# Shaping a minibinder for a molybdopterin synthase sulfur carrier subunit

A histidine sits on a loop beside a group of strand-borne phenylalanines in the molybdopterin synthase sulfur carrier subunit of a Gammaproteobacteria bacterium. A 94-residue minibinder faces this surface, mainly with its first two helices.

Target sequence: MQLMSNTNEITVFYFGSIGDHKQSLPSKYSFEKDYTTGKLWNELQSKIDYSGEILVAVNHTYVDMKYVLKHGDEVAFFPPVTGG

Starting binder: SDELEEFILTNLAEELKSPPENGVDNFEDVMIFLMRGKYEKEIKKDVKRLRKILKEKGLQGAIEEIIKIMEKYGVDPKRLIRILRRHGLLPPPQ

The predicted pose of the binder on its target:
Amino acid sequence: MQLMSNTNEITVFYFGSIGDHKQSLPSKYSFEKDYTTGKLWNELQSKIDYSGEILVAVNHTYVDMKYVLKHGDEVAFFPPVTGG
Amino acid sequence: SDELEEFILTNLAEELKSPPENGVDNFEDVMIFLMRGKYEKEIKKDVKRLRKILKEKGLQGAIEEIIKIMEKYGVDPKRLIRILRRHGLLPPPQ
Repeated sequence: MQLMSNTNEITVFYFGSIGDHKQSLPSKYSFEKDYTTGKLWNELQSKIDYSGEILVAVNHTYVDMKYVLKHGDEVAFFPPVTGG
Repeated sequence: SDELEEFILTNLAEELKSPPENGVDNFEDVMIFLMRGKYEKEIKKDVKRLRKILKEKGLQGAIEEIIKIMEKYGVDPKRLIRILRRHGLLPPPQ
């Protein structure tokens, strides 16, 4: 049995000032179970020098840091929009 | 969400200012994201041609092609056009 059982893969997009670091960040991320947007961000943040506030969207919908990721999710990280 | 799209397109406009190659790479990600993964191979092919247009015709030619690509996939370019004008990358309307 050569299945990657219990392995999920997501696609991750980085916009705004986060995108300045995207060469140091994966565009695909794999995990086995019970992985949240918050855990993902903590892992990604450890690879870069970013201390600002962050927002996250999954499949074009704003979510909080407790959202449980699923295989095939499209995740976008971006800083809060500054009004003009 | 309108706020998310506004941010993404504003960032695209900023990336096109210098060096514009970063903006074209950002545009590929923007299109793949906005189309929810549909047409990814087609978008990558269109952006490959867009990179050649940037080389041959410069930033203004690339902006024209960006608008055409958005229209091809049914993405309304009006928000981007407004933002590009605000950033000095397109002339004001006549």

All structures here are predicted, and every verdict on binding is computed from their interfaces, not measured. Each trial mutates the running best, initially the starting binder, and is compared with it.

## Trial 1: F33N and R36Y

F33N with R36Y is predicted to weaken binding greatly. Binder Phe33, in helix 2, rests against target Phe13, Phe15, His60 and Ala76, and its backbone hydrogen bonds to His60. Arg36, in the following loop, also leans on that histidine. The variant has no reliable placement, plausibly because a small, polar asparagine cannot cover this largely hydrophobic patch, though Tyr36 may contribute.

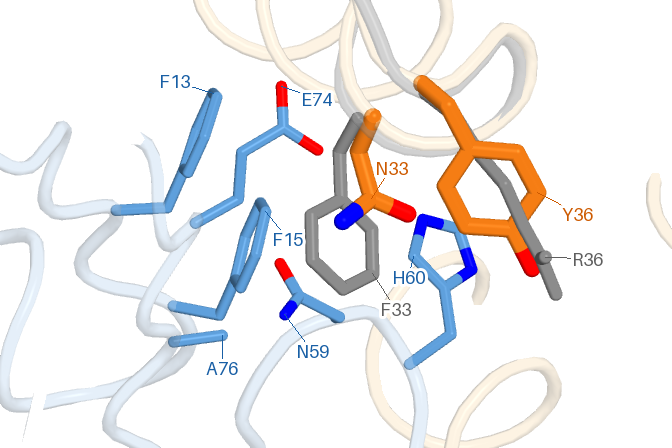
F33N and R36Y are overlaid on the earlier pose near target Phe13, Phe15 and His60, with old side chains gray, new ones orange and target residues blue. These views use one predicted model apiece and draw its polar contacts as dashes; the text counts only contacts that most of the models share.

## Trial 2: D29E and L34A

The design with D29E and L34A, both in helix 2, is expected to be a weaker binder. Asp29 forms a salt bridge with target Lys22, while Leu34 only grazes target His60. Glutamate keeps the charge, yet the binding mode becomes uncertain. Its extra length may misplace the carboxylate, or alanine may remove support within the binder.

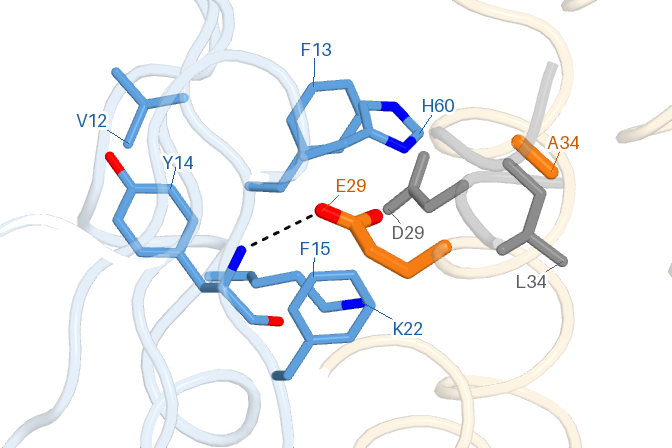
D29E and L34A are shown with target Phe13, Lys22 and His60.

## Trial 3: F7A and I32L

F7A with I32L is predicted to strengthen binding greatly, and this variant becomes the running best. In helix 1, Phe7 touches target Phe78, Pro79 and Val81, whereas Ala7 keeps only Phe78. In helix 2, Leu32 meets target Phe13 more lightly than isoleucine does.

Binder Asn11, however, now lies against target Pro79 and hydrogen bonds to its backbone. Removing the bulky ring may let helix 1 settle closer, although the two mutations are not tested separately.

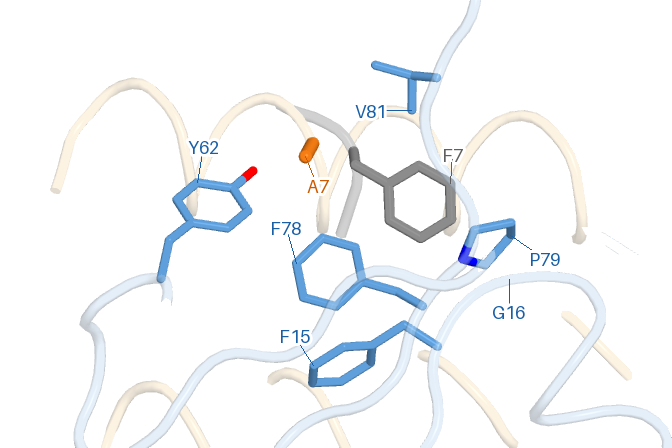
F7A is shown beside target Phe78, Pro79 and Val81.

## Trial 4: E3W and D29W

Introducing E3W and D29W gives what is expected to be a much weaker binder. Glu3, early in helix 1, just brushes target Tyr62. In the running best, Asp29 contacts target Phe13 and Phe15, hydrogen bonds to the Tyr14 backbone and pairs with Lys22. Tryptophan is far larger and uncharged, which may explain why no convincing complex emerges.

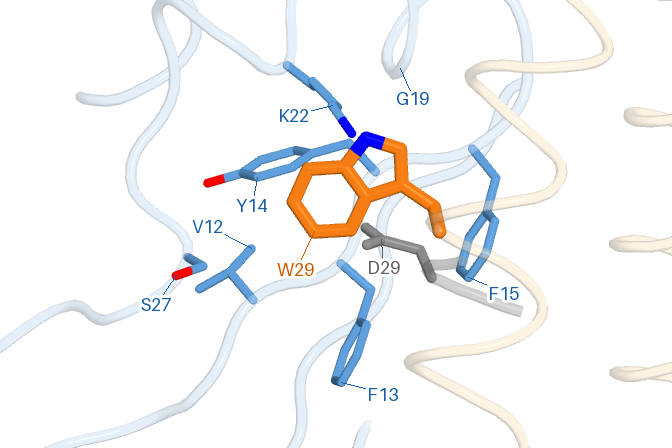
D29W is shown among target Phe13, Tyr14, Phe15 and Lys22.

## Trial 5: D29I and L32Y

Together, D29I and L32Y are predicted to weaken binding substantially. Ile29 still touches target Phe13 and Phe15 but gives up the hydrogen bond and salt bridge, and Tyr32 only skims Phe13. Binder Asn26 loses target Phe15, while Arg36 gains a hydrogen bond to target His60. Hydrophobic contact alone seems a poor replacement for the aspartate's polar bonds.

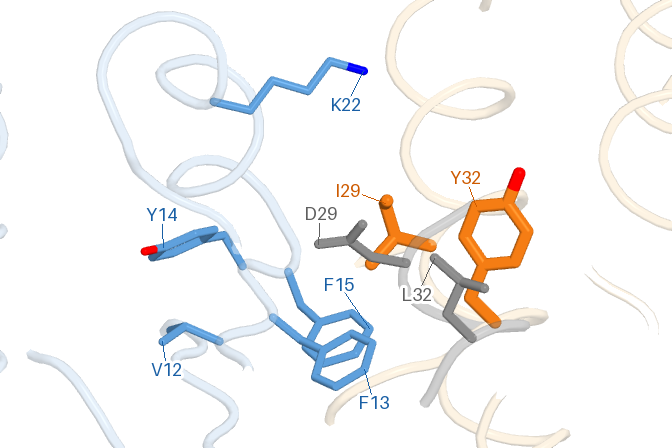
D29I and L32Y are shown with target Phe13, Tyr14, Phe15 and Lys22.

## Trial 6: N22R and F33Y

The N22R and F33Y variant is expected to be a weaker binder. Arg22, in helix 2, replaces the asparagine's hydrogen bond to target Asp20 with a salt bridge. Tyr33 keeps the phenylalanine's packing partners but loses the backbone hydrogen bond to target His60. The added hydroxyl may shift the helix, with the new charge pair failing to compensate.

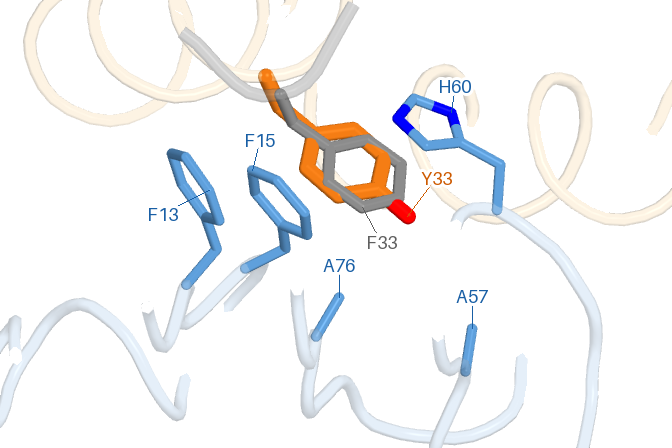
F33Y is shown against target Phe13, Phe15, His60 and Ala76.

## Trial 7: T10Q and F33H

A large predicted weakening of binding follows T10Q and F33H. Gln10, in helix 1, touches target Val81 as threonine does. His33 retains target Phe13, Phe15 and His60, including the backbone hydrogen bond, but no longer reaches Ala76. A smaller, more polar ring probably suits this patch less well, though the glutamine's share is unknown.

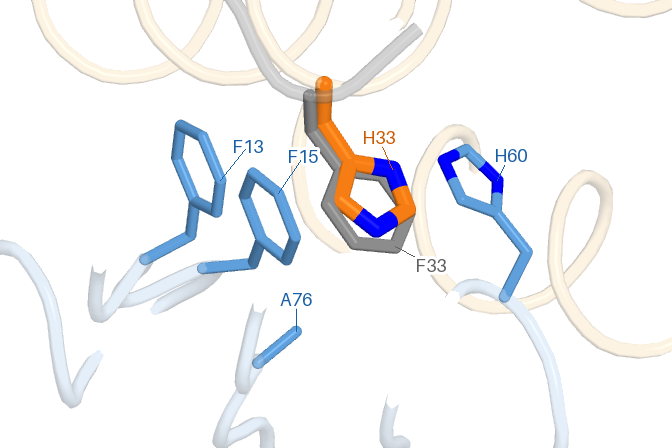
F33H is shown with target Phe13, Phe15, His60 and Ala76.

## Trial 8: L34Q and R36D

With L34Q and R36D, the design is expected to be a far weaker binder. Both original residues border target His60, Leu34 lightly and Arg36 more fully, and the variant finds no dependable position. Aspartate shortens the side chain and reverses its charge, possibly repelling nearby target Glu74, while glutamine may disturb the binder's own packing.

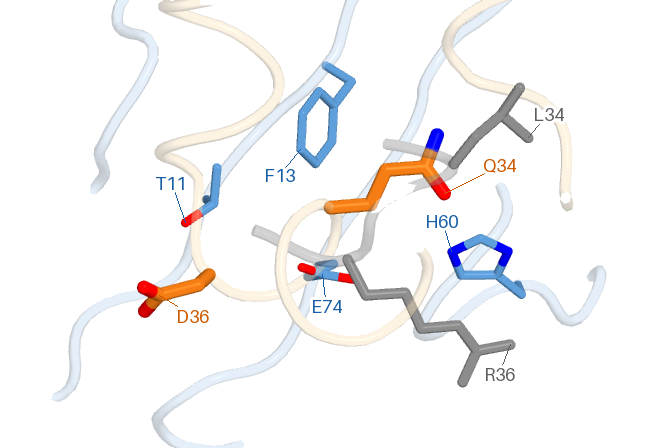
L34Q and R36D are overlaid on the earlier pose near target His60 and Glu74.

## Trial 9: I8Y and L32V

Combining I8Y with L32V is predicted to weaken binding sharply. Ile8, in helix 1, sits against target Phe15, and Leu32 lies at the edge of target Phe13. The new complex is too uncertain to assign contacts. Tyrosine may crowd a space suited to isoleucine, and valine has less reach than leucine.

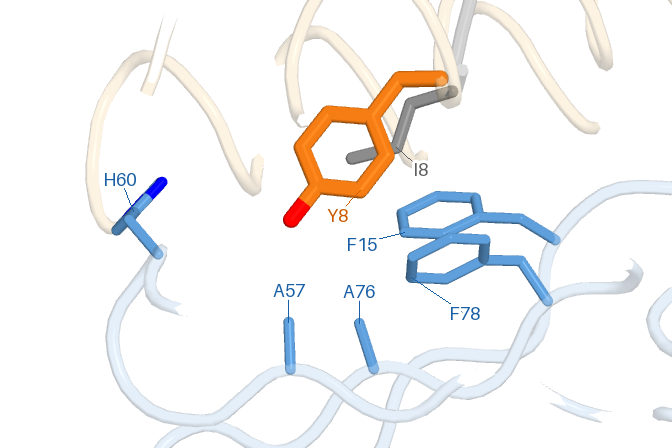
I8Y is shown near target Phe15, Ala76 and Phe78.

## Trial 10: I8M and F33L

I8M and F33L yield what is expected to be a much weaker binder. Both original side chains contact target Phe15, and although their replacements remain hydrophobic, the binder has no well-defined seat. Shape therefore seems to matter: methionine is more flexible than isoleucine, and leucine lacks a flat aromatic face.

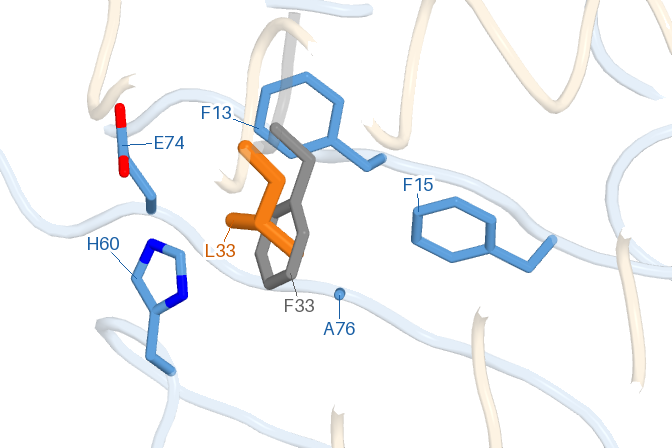
F33L is shown beside target Phe13, Phe15, His60 and Ala76.

## Trial 11: N11D and L32I

The pair N11D and L32I is predicted to weaken binding greatly. Asn11, in helix 1, touches target Gly16 and Pro79 and hydrogen bonds to the proline's backbone. The variant cannot be placed with confidence. Aspartate cannot donate a hydrogen bond to a carbonyl, making it the likelier cause, since Ile32 already contacts target Phe13 in the starting design.

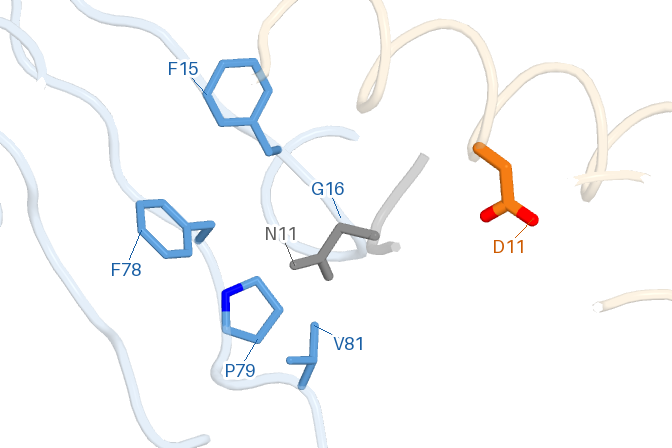
N11D is overlaid on the earlier pose near target Gly16 and Pro79.

## Trial 12: D25Q and N26L

A far weaker binder is expected from D25Q and N26L, both in helix 2. Asp25 only approaches target Lys22, but Asn26 lies against target Phe15 and hydrogen bonds to the Gly16 backbone. Leucine's side chain cannot make that bond, which may be why the binding mode is left unresolved. The lost negative charge could also matter.

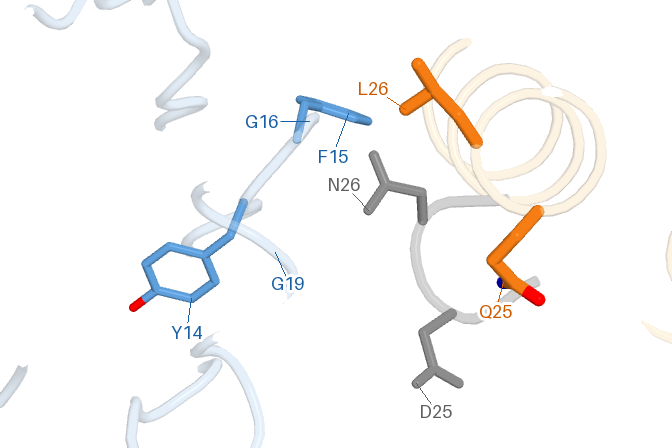
D25Q and N26L are shown near target Phe15 and Gly16.

## Trial 13: I8R and F33L

I8R alongside F33L is predicted to weaken binding severely. Ile8 and Phe33 both cover target Phe15, and replacing them again leaves no trustworthy arrangement. Arginine brings charge to a hydrophobic contact, but F33L is shared with trial 10 and could account for both results.

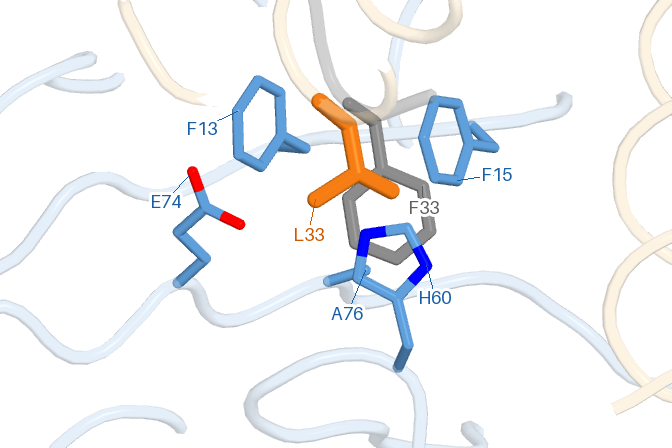
F33L is overlaid on the earlier pose near target Phe13, Phe15 and His60.

## Trial 14: L32F and L34S

The variant carrying L32F and L34S is expected to be a much weaker binder. Phe32 makes no consistent contact with the target, losing leucine's light touch on Phe13, while Ser34 grazes target His60 as before. These small contact changes do not explain so large an effect.

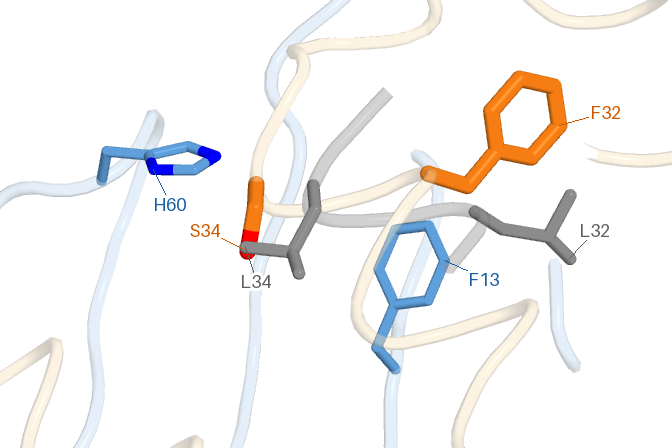
L32F and L34S are shown with target Phe13 and His60.

## Trial 15: E3L and E15R

E3L and E15R leave predicted binding essentially unchanged, so neither is kept. Leu3, like glutamate, just brushes target Tyr62. In helix 1, Glu15 touches target Gly16 and lies near the like-charged Asp20. Arg15 turns that repulsion into a salt bridge and adds contact with target Ser17. Binder Asn22 also packs against target Asp20, and Arg36 hydrogen bonds to target His60. The additions bring no net benefit, perhaps because exposed polar contacts compete with water.

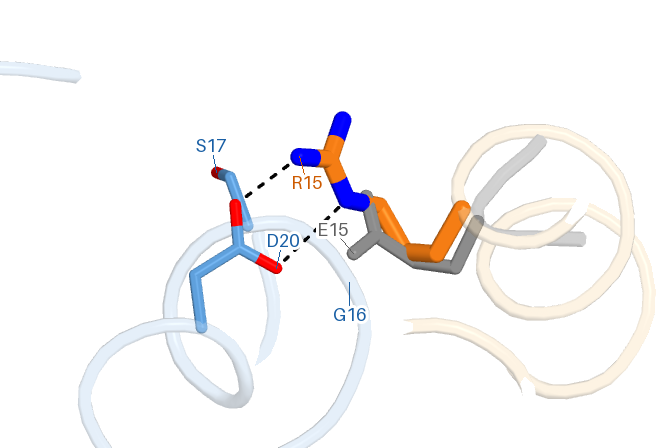
E15R is shown beside target Gly16, Ser17 and Asp20.

## Trial 16: L4S and A7I

L4S with A7I, both in helix 1, is predicted to weaken binding drastically. Leu4 nestles among target Ala57, His60, Tyr62 and Phe78, and Ala7 adjoins Phe78. No credible complex results. Serine probably leaves a hydrophobic hollow unfilled, while isoleucine restores some of the bulk removed in trial 3.

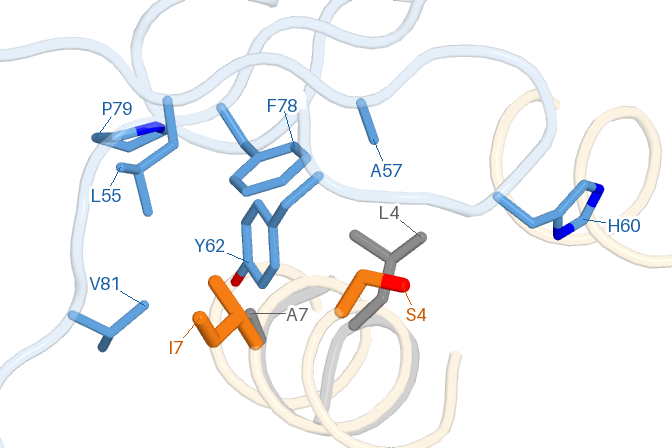
L4S and A7I are shown with target Ala57, His60, Tyr62 and Phe78.

## Trial 17: N11S and D29N

The design bearing N11S and D29N is expected to be a far weaker binder. Ser11 hydrogen bonds to the target's Gly16 backbone in place of Pro79. Asn29 loses the salt bridge and the Tyr14 hydrogen bond, and only skims target Phe13, Phe15 and Lys22. Binder Asn22 loses its bond to target Asp20, and Asn26 loses target Phe15 and Gly16. Two modest substitutions thus appear to loosen a wider polar network.

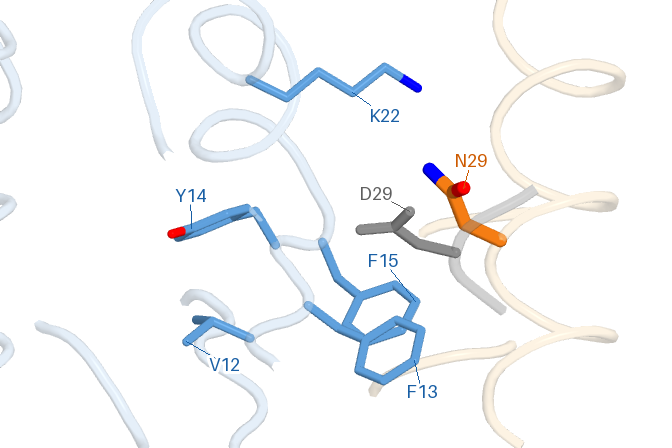
D29N is shown near target Phe13, Tyr14, Phe15 and Lys22.

## Trial 18: P19N and L32I

P19N with L32I is predicted to strengthen binding, and the variant becomes the running best. Position 19, in a binder loop, has no lasting target contact as either residue. Ile32 restores fuller packing against target Phe13, and Arg36 gains a hydrogen bond to target His60, although Asp29 loses target Phe15. The isoleucine's fit may help, but a more flexible loop could too.

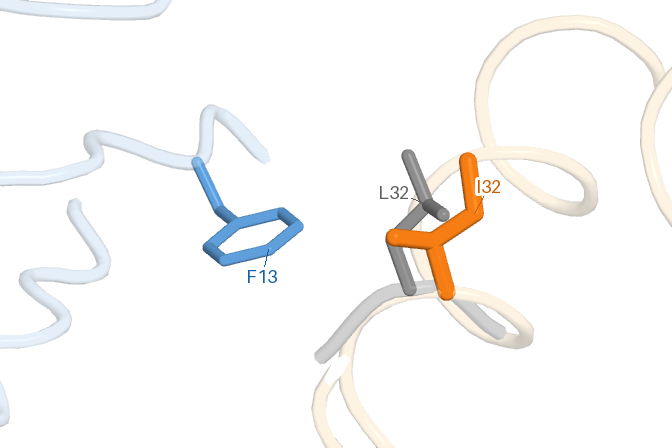
L32I is shown against target Phe13.

## The resulting design

The trial 18 variant is the best overall. It has a confidently modelled interface and is expected to be a much stronger binder than the starting design. Because position 32 has returned to isoleucine, only F7A and P19N distinguish the two.

Final binder: SDELEEAILTNLAEELKSNPENGVDNFEDVMIFLMRGKYEKEIKKDVKRLRKILKEKGLQGAIEEIIKIMEKYGVDPKRLIRILRRHGLLPPPQ

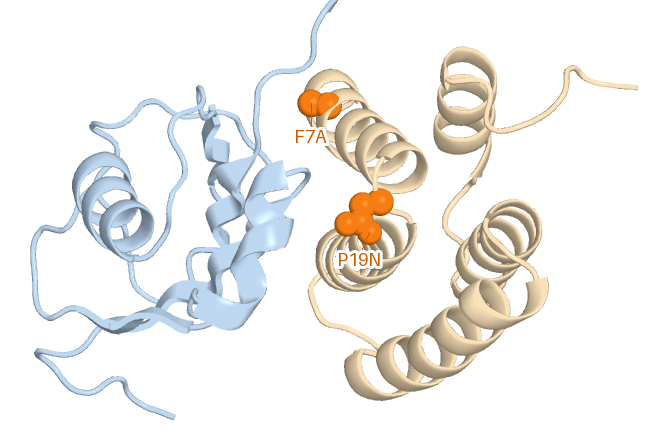
The whole final complex shows the target in pale blue and the binder in pale orange, with side chains that differ from the start as orange spheres.

## What this target wants from a binder

Since the mutations come in pairs, preferences at single positions are inferences. The predictions favor closely fitted hydrophobic side chains over the target's strands: binder Phe33 across Phe13, Phe15 and Ala76, Ile8 and Val30 on Phe15, Ile32 on Phe13, and Leu4 between Ala57, Tyr62 and Phe78. A small residue at binder position 7 appears to suit the approach to target Phe78.

Around this core, they favor short polar side chains: binder Asn11 bonding to the target's Pro79 backbone, Asn26 to its Gly16 backbone, and Asp29 pairing with its Lys22. Binder Arg36 and the Phe33 backbone engage target His60.

The predictions argue against replacing binder Phe33 or Asp29 even with close relatives, placing aromatic rings at positions 7, 8 or 32, and making Leu4 or Leu34 smaller or polar. Neither variant with a new salt bridge to target Asp20 improves predicted binding, so fit appears to count for more here than added contacts.